User: My target is a bacterial Prismane/CO dehydrogenase family protein, or possibly one domain of it. Where does this nanobody sit on it?

Target: MHEGCSGSFQDGKQIVEKLRMMGFSNQTMPIPLFITCECGKTFEMVTFEDRCENCGMVYGVTPCHAFDPINVMAAGINYK

Starting nanobody: DVQLVESGGGLVQPGGSLRLSCAASGRTVSSYVMGWFRQAPGKAREFVVAITSDGIIIDAVSLEGRFTISRDNAKNTVYLQINSLRPEDTAVYYCASLRPGFAVQALERGYGLYWGQGTLVTVSS

The predicted pose of the binder on its target:
Amino acid sequence: MHEGCSGSFQDGKQIVEKLRMMGFSNQTMPIPLFITCECGKTFEMVTFEDRCENCGMVYGVTPCHAFDPINVMAAGINYK
Amino acid sequence: DVQLVESGGGLVQPGGSLRLSCAASGRTVSSYVMGWFRQAPGKAREFVVAITSDGIIIDAVSLEGRFTISRDNAKNTVYLQINSLRPEDTAVYYCASLRPGFAVQALERGYGLYWGQGTLVTVSS
Repeated sequence: MHEGCSGSFQDGKQIVEKLRMMGFSNQTMPIPLFITCECGKTFEMVTFEDRCENCGMVYGVTPCHAFDPINVMAAGINYK
Repeated sequence: DVQLVESGGGLVQPGGSLRLSCAASGRTVSSYVMGWFRQAPGKAREFVVAITSDGIIIDAVSLEGRFTISRDNAKNTVYLQINSLRPEDTAVYYCASLRPGFAVQALERGYGLYWGQGTLVTVSS
């Protein structure tokens, strides 16, 4: 479970790169999450990789951890 | 390393006011989510208020706005202004900062945080 979901480091860059590599980044999550970004903007995260509309912070979450906003991790502002 | 050092606690009378300070090192308070928690005797630590990197304030609804967070970027310091103090505000107050990468929901759950050592506020007549 942990290795298959990339959750062991909780590093947002690693999560996003894995999602992109596996083709999950643009896939819609079964249940969207409401994420409050470090900047303070609350946005609806609907895909496994998504971004804050206010600051451009890119967030990712692995499919097996997508049930809880605490598992969502930032990769960086306009990452890539 | 991130270090957070709280000060300003003490004994105050009900109805009074107090300002707590949190001097930060190892990070710039204007670039990260900073917050305050408290822990009353025999109770779990609870979220009080936070300020995000863009200055958005997130406060605990149950505290009815008596707690105000601010920051002084030149001093790299965060403040907690506590007004209309009540005996139930007696607690150890902790400064906290959200580790990079976590969404703010983690902070409200007390998760993913750097912690200070705390400063005691006692409210008694």

Expert: The site includes the target's strand and loop residues from Phe34 to Gly40, plus Asp68 to Ala74, where Pro69 and Ile70 are helical. The nanobody meets it mainly through CDR2 and CDR3. Numbering is sequential along each chain, without an antibody scheme.

Every structure here, like every gain, loss or neutral effect, is computed rather than measured. Each trial is compared with the template, meaning the best design so far.

User: What does R109S do?

Expert: The binder's Arg109, in CDR3, forms a salt bridge with target Asp68 and rests against Ile70. With serine, predicted binding is greatly reduced. No reliable placement emerges, probably because serine has neither the charge nor the reach for those contacts.

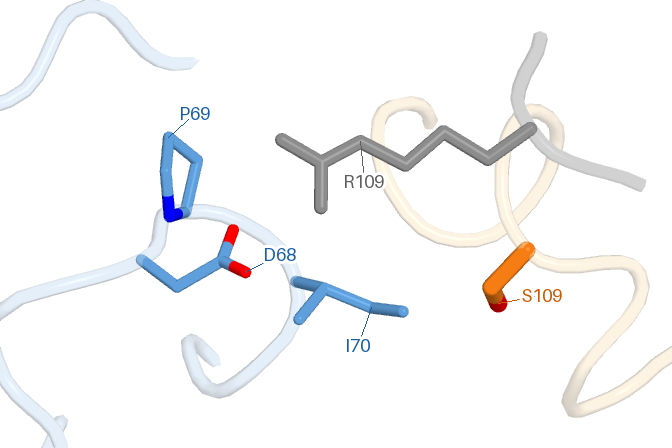
R109S beside target Asp68, Pro69 and Ile70, with the old side chain gray, the new one orange and target residues blue. Here and below, any dashes link polar atoms that lie close in one sampled model; some don't hold up in repeat predictions, and the text doesn't count them.

User: And I58H?

Expert: Ile58, in CDR2, only grazes target Thr36. The replacement ranks about the same, so the template stays. Histidine brushes target Thr36 and Gly40, suggesting a peripheral position where neither side chain contributes much.

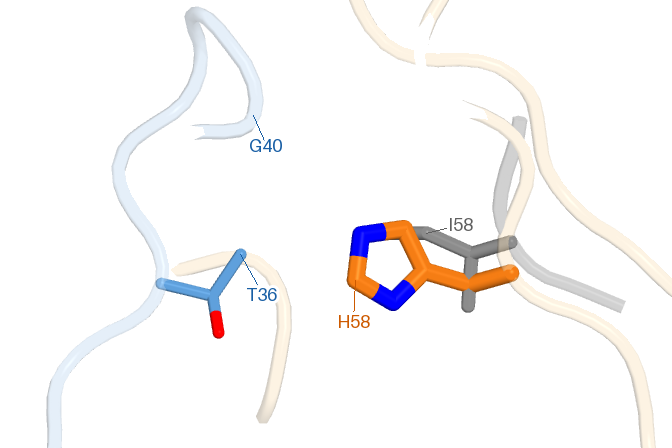
I58H near target Thr36 and Gly40.

User: What about R109L?

Expert: This again replaces the arginine contacting target Asp68 and Ile70. It ranks far worse, with no dependable arrangement of the complex. Leucine could in principle suit Ile70, but hydrophobicity apparently cannot stand in for the charge pair.

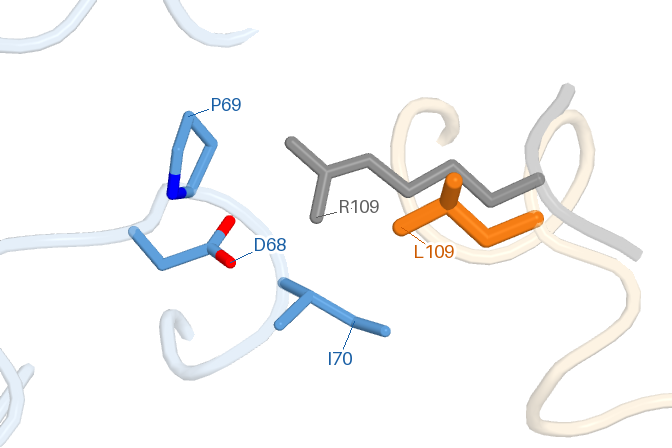
R109L with target Asp68, Pro69 and Ile70.

User: How does Q105T fare?

Expert: Gln105, in CDR3, hydrogen-bonds to the target backbone at Phe34 and Thr36 and to the Thr36 side chain, while lying against Ile35, Thr36 and Pro69. The replacement outperforms the template in silico and is carried forward.

Threonine keeps just the target Thr36 backbone bond and Pro69 contact. Binder Val104 gains packing against target Cys37 and Glu38, while binder Asp54 loses hydrogen bonds to target Cys39 and Asn54, and binder Gly101 loses its bond to target Glu38. A shorter polar residue may let the loop settle better, though the contacts alone don't explain the gain.

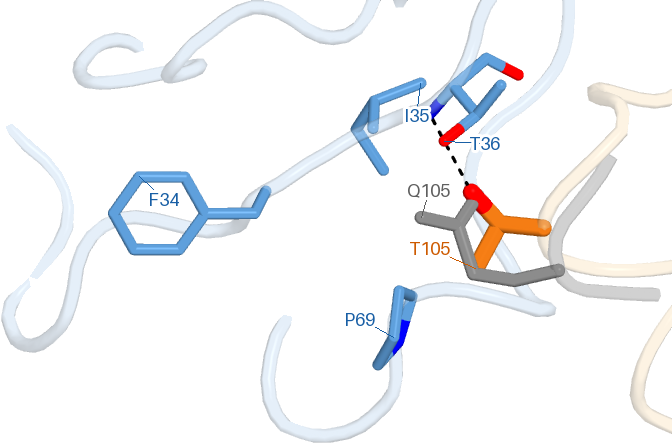
Q105T among target Phe34, Ile35, Thr36 and Pro69.

User: What happens with S53L?

Expert: Ser53, in CDR2, hydrogen-bonds to the backbone of target Glu38. Predicted binding is improved, and Leu53 joins Thr105 in the template. Leucine lies against Glu38 and bonds to it backbone to backbone. Binder Asp54 regains its bonds to target Cys39 and Asn54, although binder Val104 leaves target Cys37. The benefit plausibly comes from covering the glutamate's hydrocarbon stem.

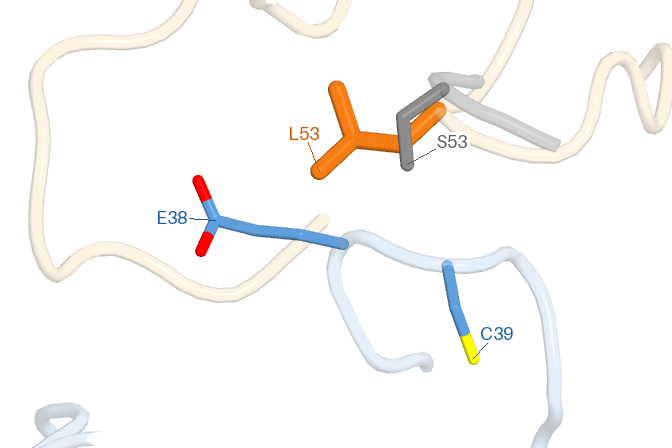
S53L beside target Glu38 and Cys39.

User: And T52K?

Expert: Thr52, in CDR2, sits against target Cys39 and Gly40 and hydrogen-bonds to the Cys39 backbone. Lysine is expected to hurt severely. The nanobody's position becomes uncertain, perhaps because a long, charged chain cannot fit so close to the target backbone.

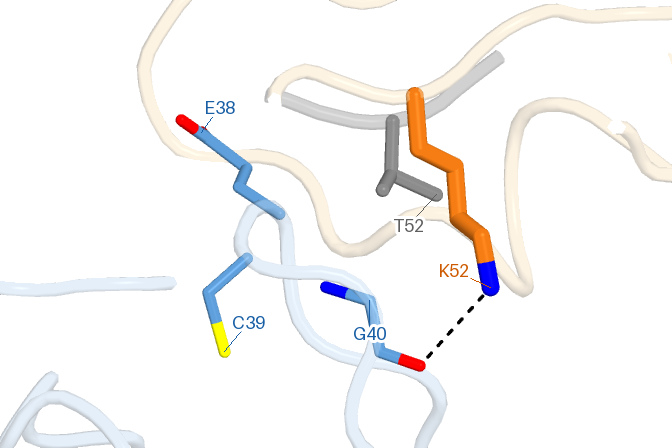
T52K with target Glu38, Cys39 and Gly40.

User: What does L53K do?

Expert: The binder's Leu53 has packing and a backbone bond with target Glu38. Predicted binding is essentially unchanged, and leucine stays. Lysine keeps both contacts and adds a salt bridge to Glu38, but binder Asp54 loses its bonds to target Cys39 and Asn54. These changes may offset each other.

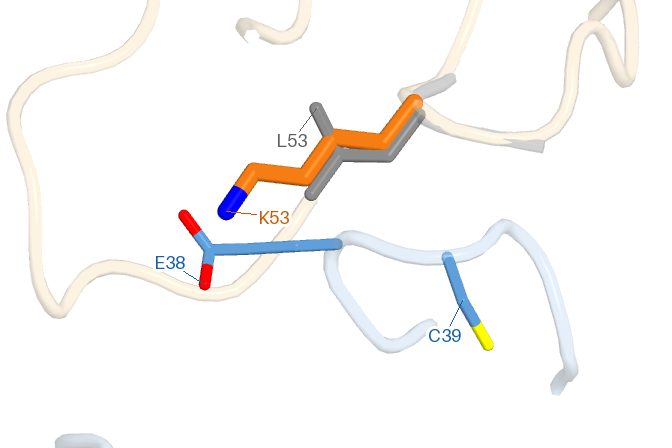
L53K near target Glu38 and Cys39.

User: How about A106Y?

Expert: Ala106, in CDR3, touches target Ile70. Tyrosine underperforms badly in silico. No trustworthy complex results, and a likely cause is that the ring needs more room than the helix leaves.

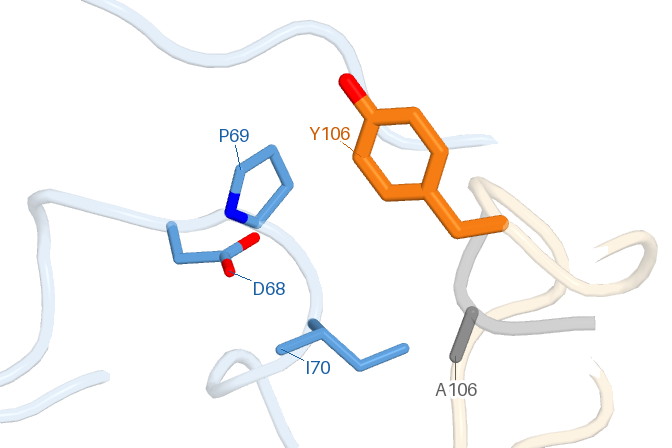
A106Y beside target Asp68, Pro69 and Ile70.

User: And V104N?

Expert: Val104, in CDR3, pairs its backbone with target Thr36 and nestles against Thr36 and Glu38. This trial ranks far worse, leaving the binding geometry unresolved. Valine's branched, nonpolar side chain favors an extended backbone, so asparagine may disturb both pairing and packing.

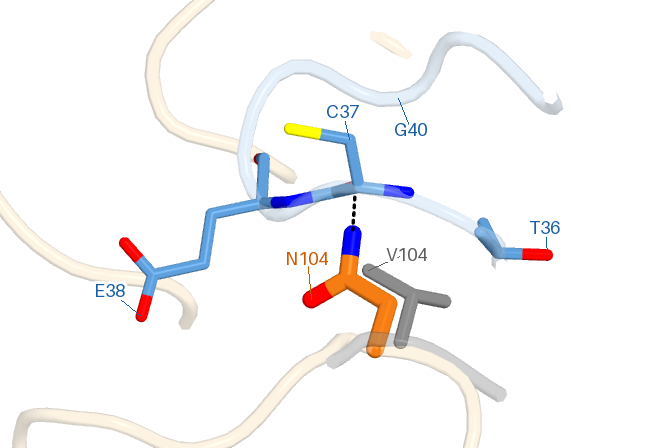
V104N among target Thr36, Cys37, Glu38 and Gly40.

User: What about A106L?

Expert: The binder's Ala106 meets target Ile70 with only a methyl group for a side chain. Leucine sharply reduces predicted binding and yields no convincing placement. Together with tyrosine, this points to a size limit, even for hydrophobic residues.

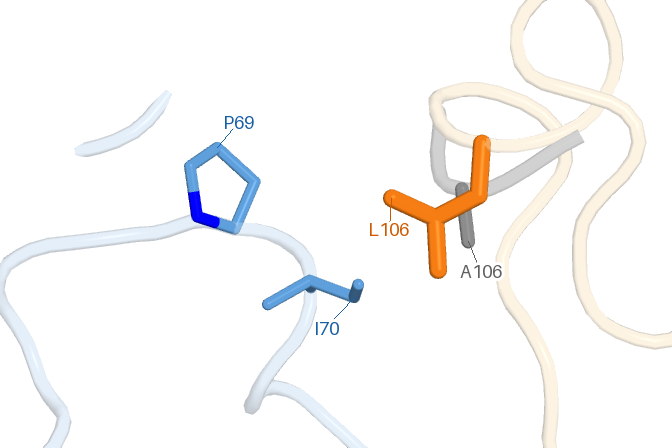
A106L next to target Pro69 and Ile70.

User: How does T105L compare?

Expert: The binder's Thr105 bonds to the backbone of target Thr36 and contacts Pro69. Leucine is expected to hurt greatly, and the complex cannot be modelled with confidence. Its side chain cannot hydrogen-bond, which may leave a buried backbone group without a partner.

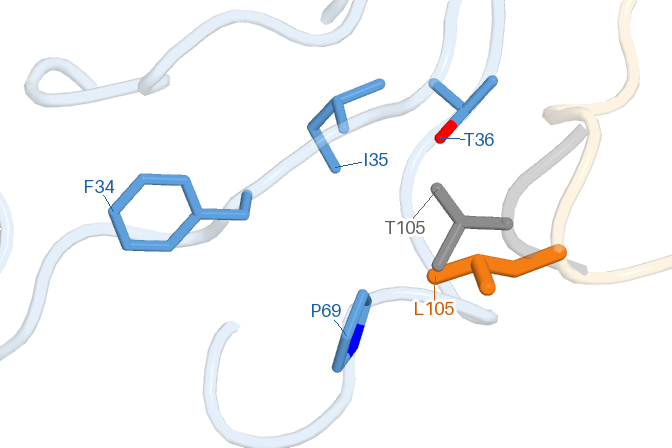
T105L with target Phe34, Ile35, Thr36 and Pro69.

User: And L53N?

Expert: The binder's Leu53 leans on target Glu38, with their backbones bonded. Asparagine ranks worse. Both contacts persist, and binder Ala103 and Val104 pick up target Tyr59 and Cys37 respectively, but binder Asp54 loses its bonds to target Cys39 and Asn54. Lysine loses those too without a net cost, so asparagine may lack the hydrocarbon surface or charge to compensate.

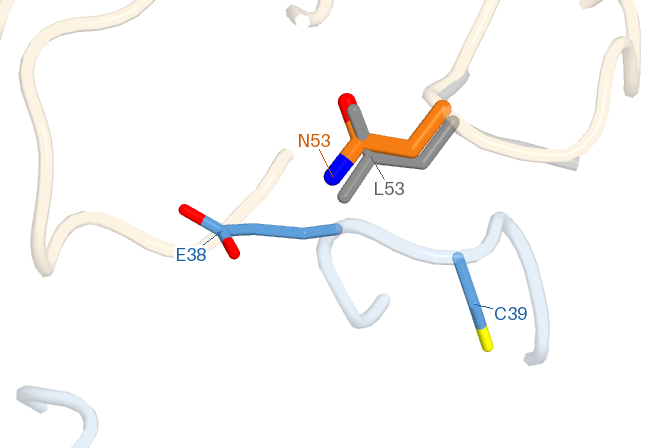
L53N beside target Glu38 and Cys39.

User: What happens with R109N?

Expert: The binder's Arg109 pairs with target Asp68 and lies along Ile70. Predicted binding is reduced, though less drastically than in the serine and leucine trials on the starting template. Asparagine still touches Ile70, and binder Val104 gains target Cys37, but the salt bridge is gone. Lost charge is the likely thread through all three replacements.

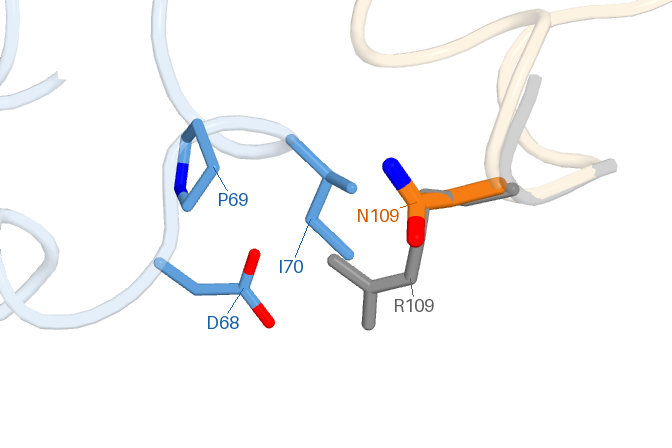
R109N near target Asp68, Pro69 and Ile70.

User: How about T105I?

Expert: The binder's Thr105 supplies a hydrogen bond to the target Thr36 backbone and packing against Pro69. Isoleucine underperforms by a wide margin in silico. It contacts target Pro69 and Ile70 but lacks the bond. Since it branches like threonine, the missing hydroxyl is probably what matters.

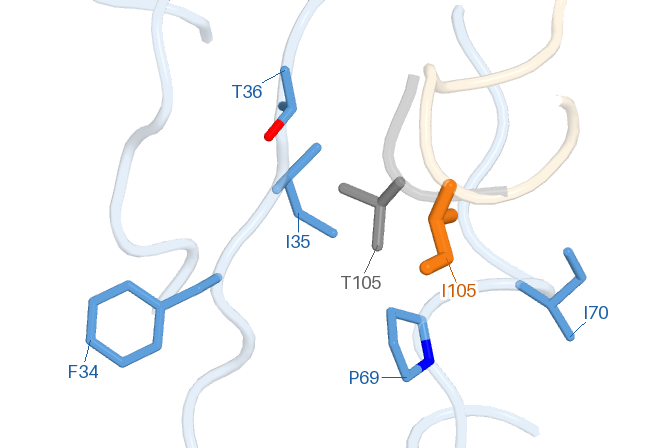
T105I among target Phe34, Ile35, Thr36, Pro69 and Ile70.

User: What does F102W do?

Expert: Phe102, in CDR3, rests on target Met73. Tryptophan ranks about level and is not adopted. It keeps that contact, while binder Ala103 and Val104 gain target Tyr59 and Cys37 respectively. Either aromatic ring seems adequate here.

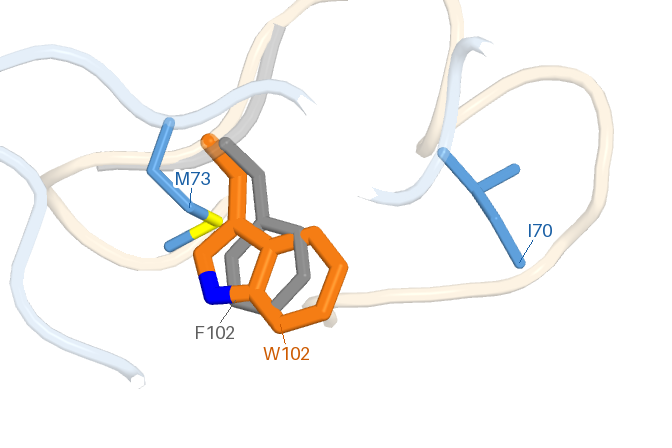
F102W with target Ile70 and Met73.

User: And A103T?

Expert: Ala103, in CDR3, makes only glancing contact with target Ile35, Thr36, Tyr59 and Val72. Threonine is expected to help and enters the template. It packs against target Ile35, Tyr59 and Val72, apparently filling a largely hydrophobic space that alanine leaves open.

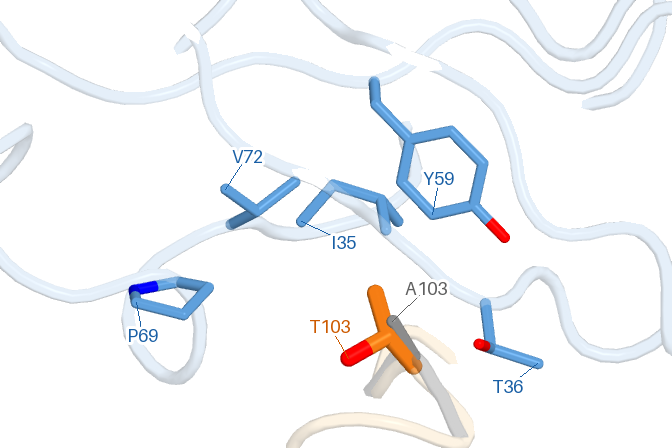
A103T among target Ile35, Thr36, Tyr59, Pro69 and Val72.

User: Which design is best overall?

Expert: The one combining Q105T, S53L and A103T. It ranks far better than the start, and its interface is predicted with confidence.

Final nanobody: DVQLVESGGGLVQPGGSLRLSCAASGRTVSSYVMGWFRQAPGKAREFVVAITLDGIIIDAVSLEGRFTISRDNAKNTVYLQINSLRPEDTAVYYCASLRPGFTVTALERGYGLYWGQGTLVTVSS

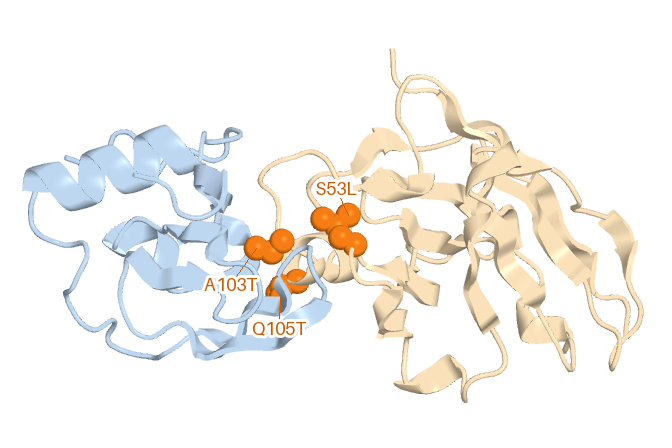
The whole final complex, with the target pale blue, the binder pale orange and side chains differing from the start as orange spheres.

User: So what does this target want from a binder?

Expert: The predictions favor a CDR3 that hydrogen-bonds to the target backbone at Thr36, using nonpolar Val104 and compact, polar Thr105, with binder Thr103 filling the space by target Ile35, Tyr59 and Val72. Around the target's helix, they favor small Ala106 against target Ile70, positive Arg109 opposite target Asp68, and an aromatic residue at binder position 102 on target Met73.

In CDR2, they favor small, polar Thr52 beside target Cys39 and Gly40, and a longer hydrocarbon stretch at position 53, from leucine or lysine, against target Glu38. Binder position 58 appears to matter little.

On these predictions, the things to avoid in the binder are bulk at 106, lysine at 52, asparagine at 53 or 104, purely hydrophobic side chains at 105, and loss of the positive charge at 109.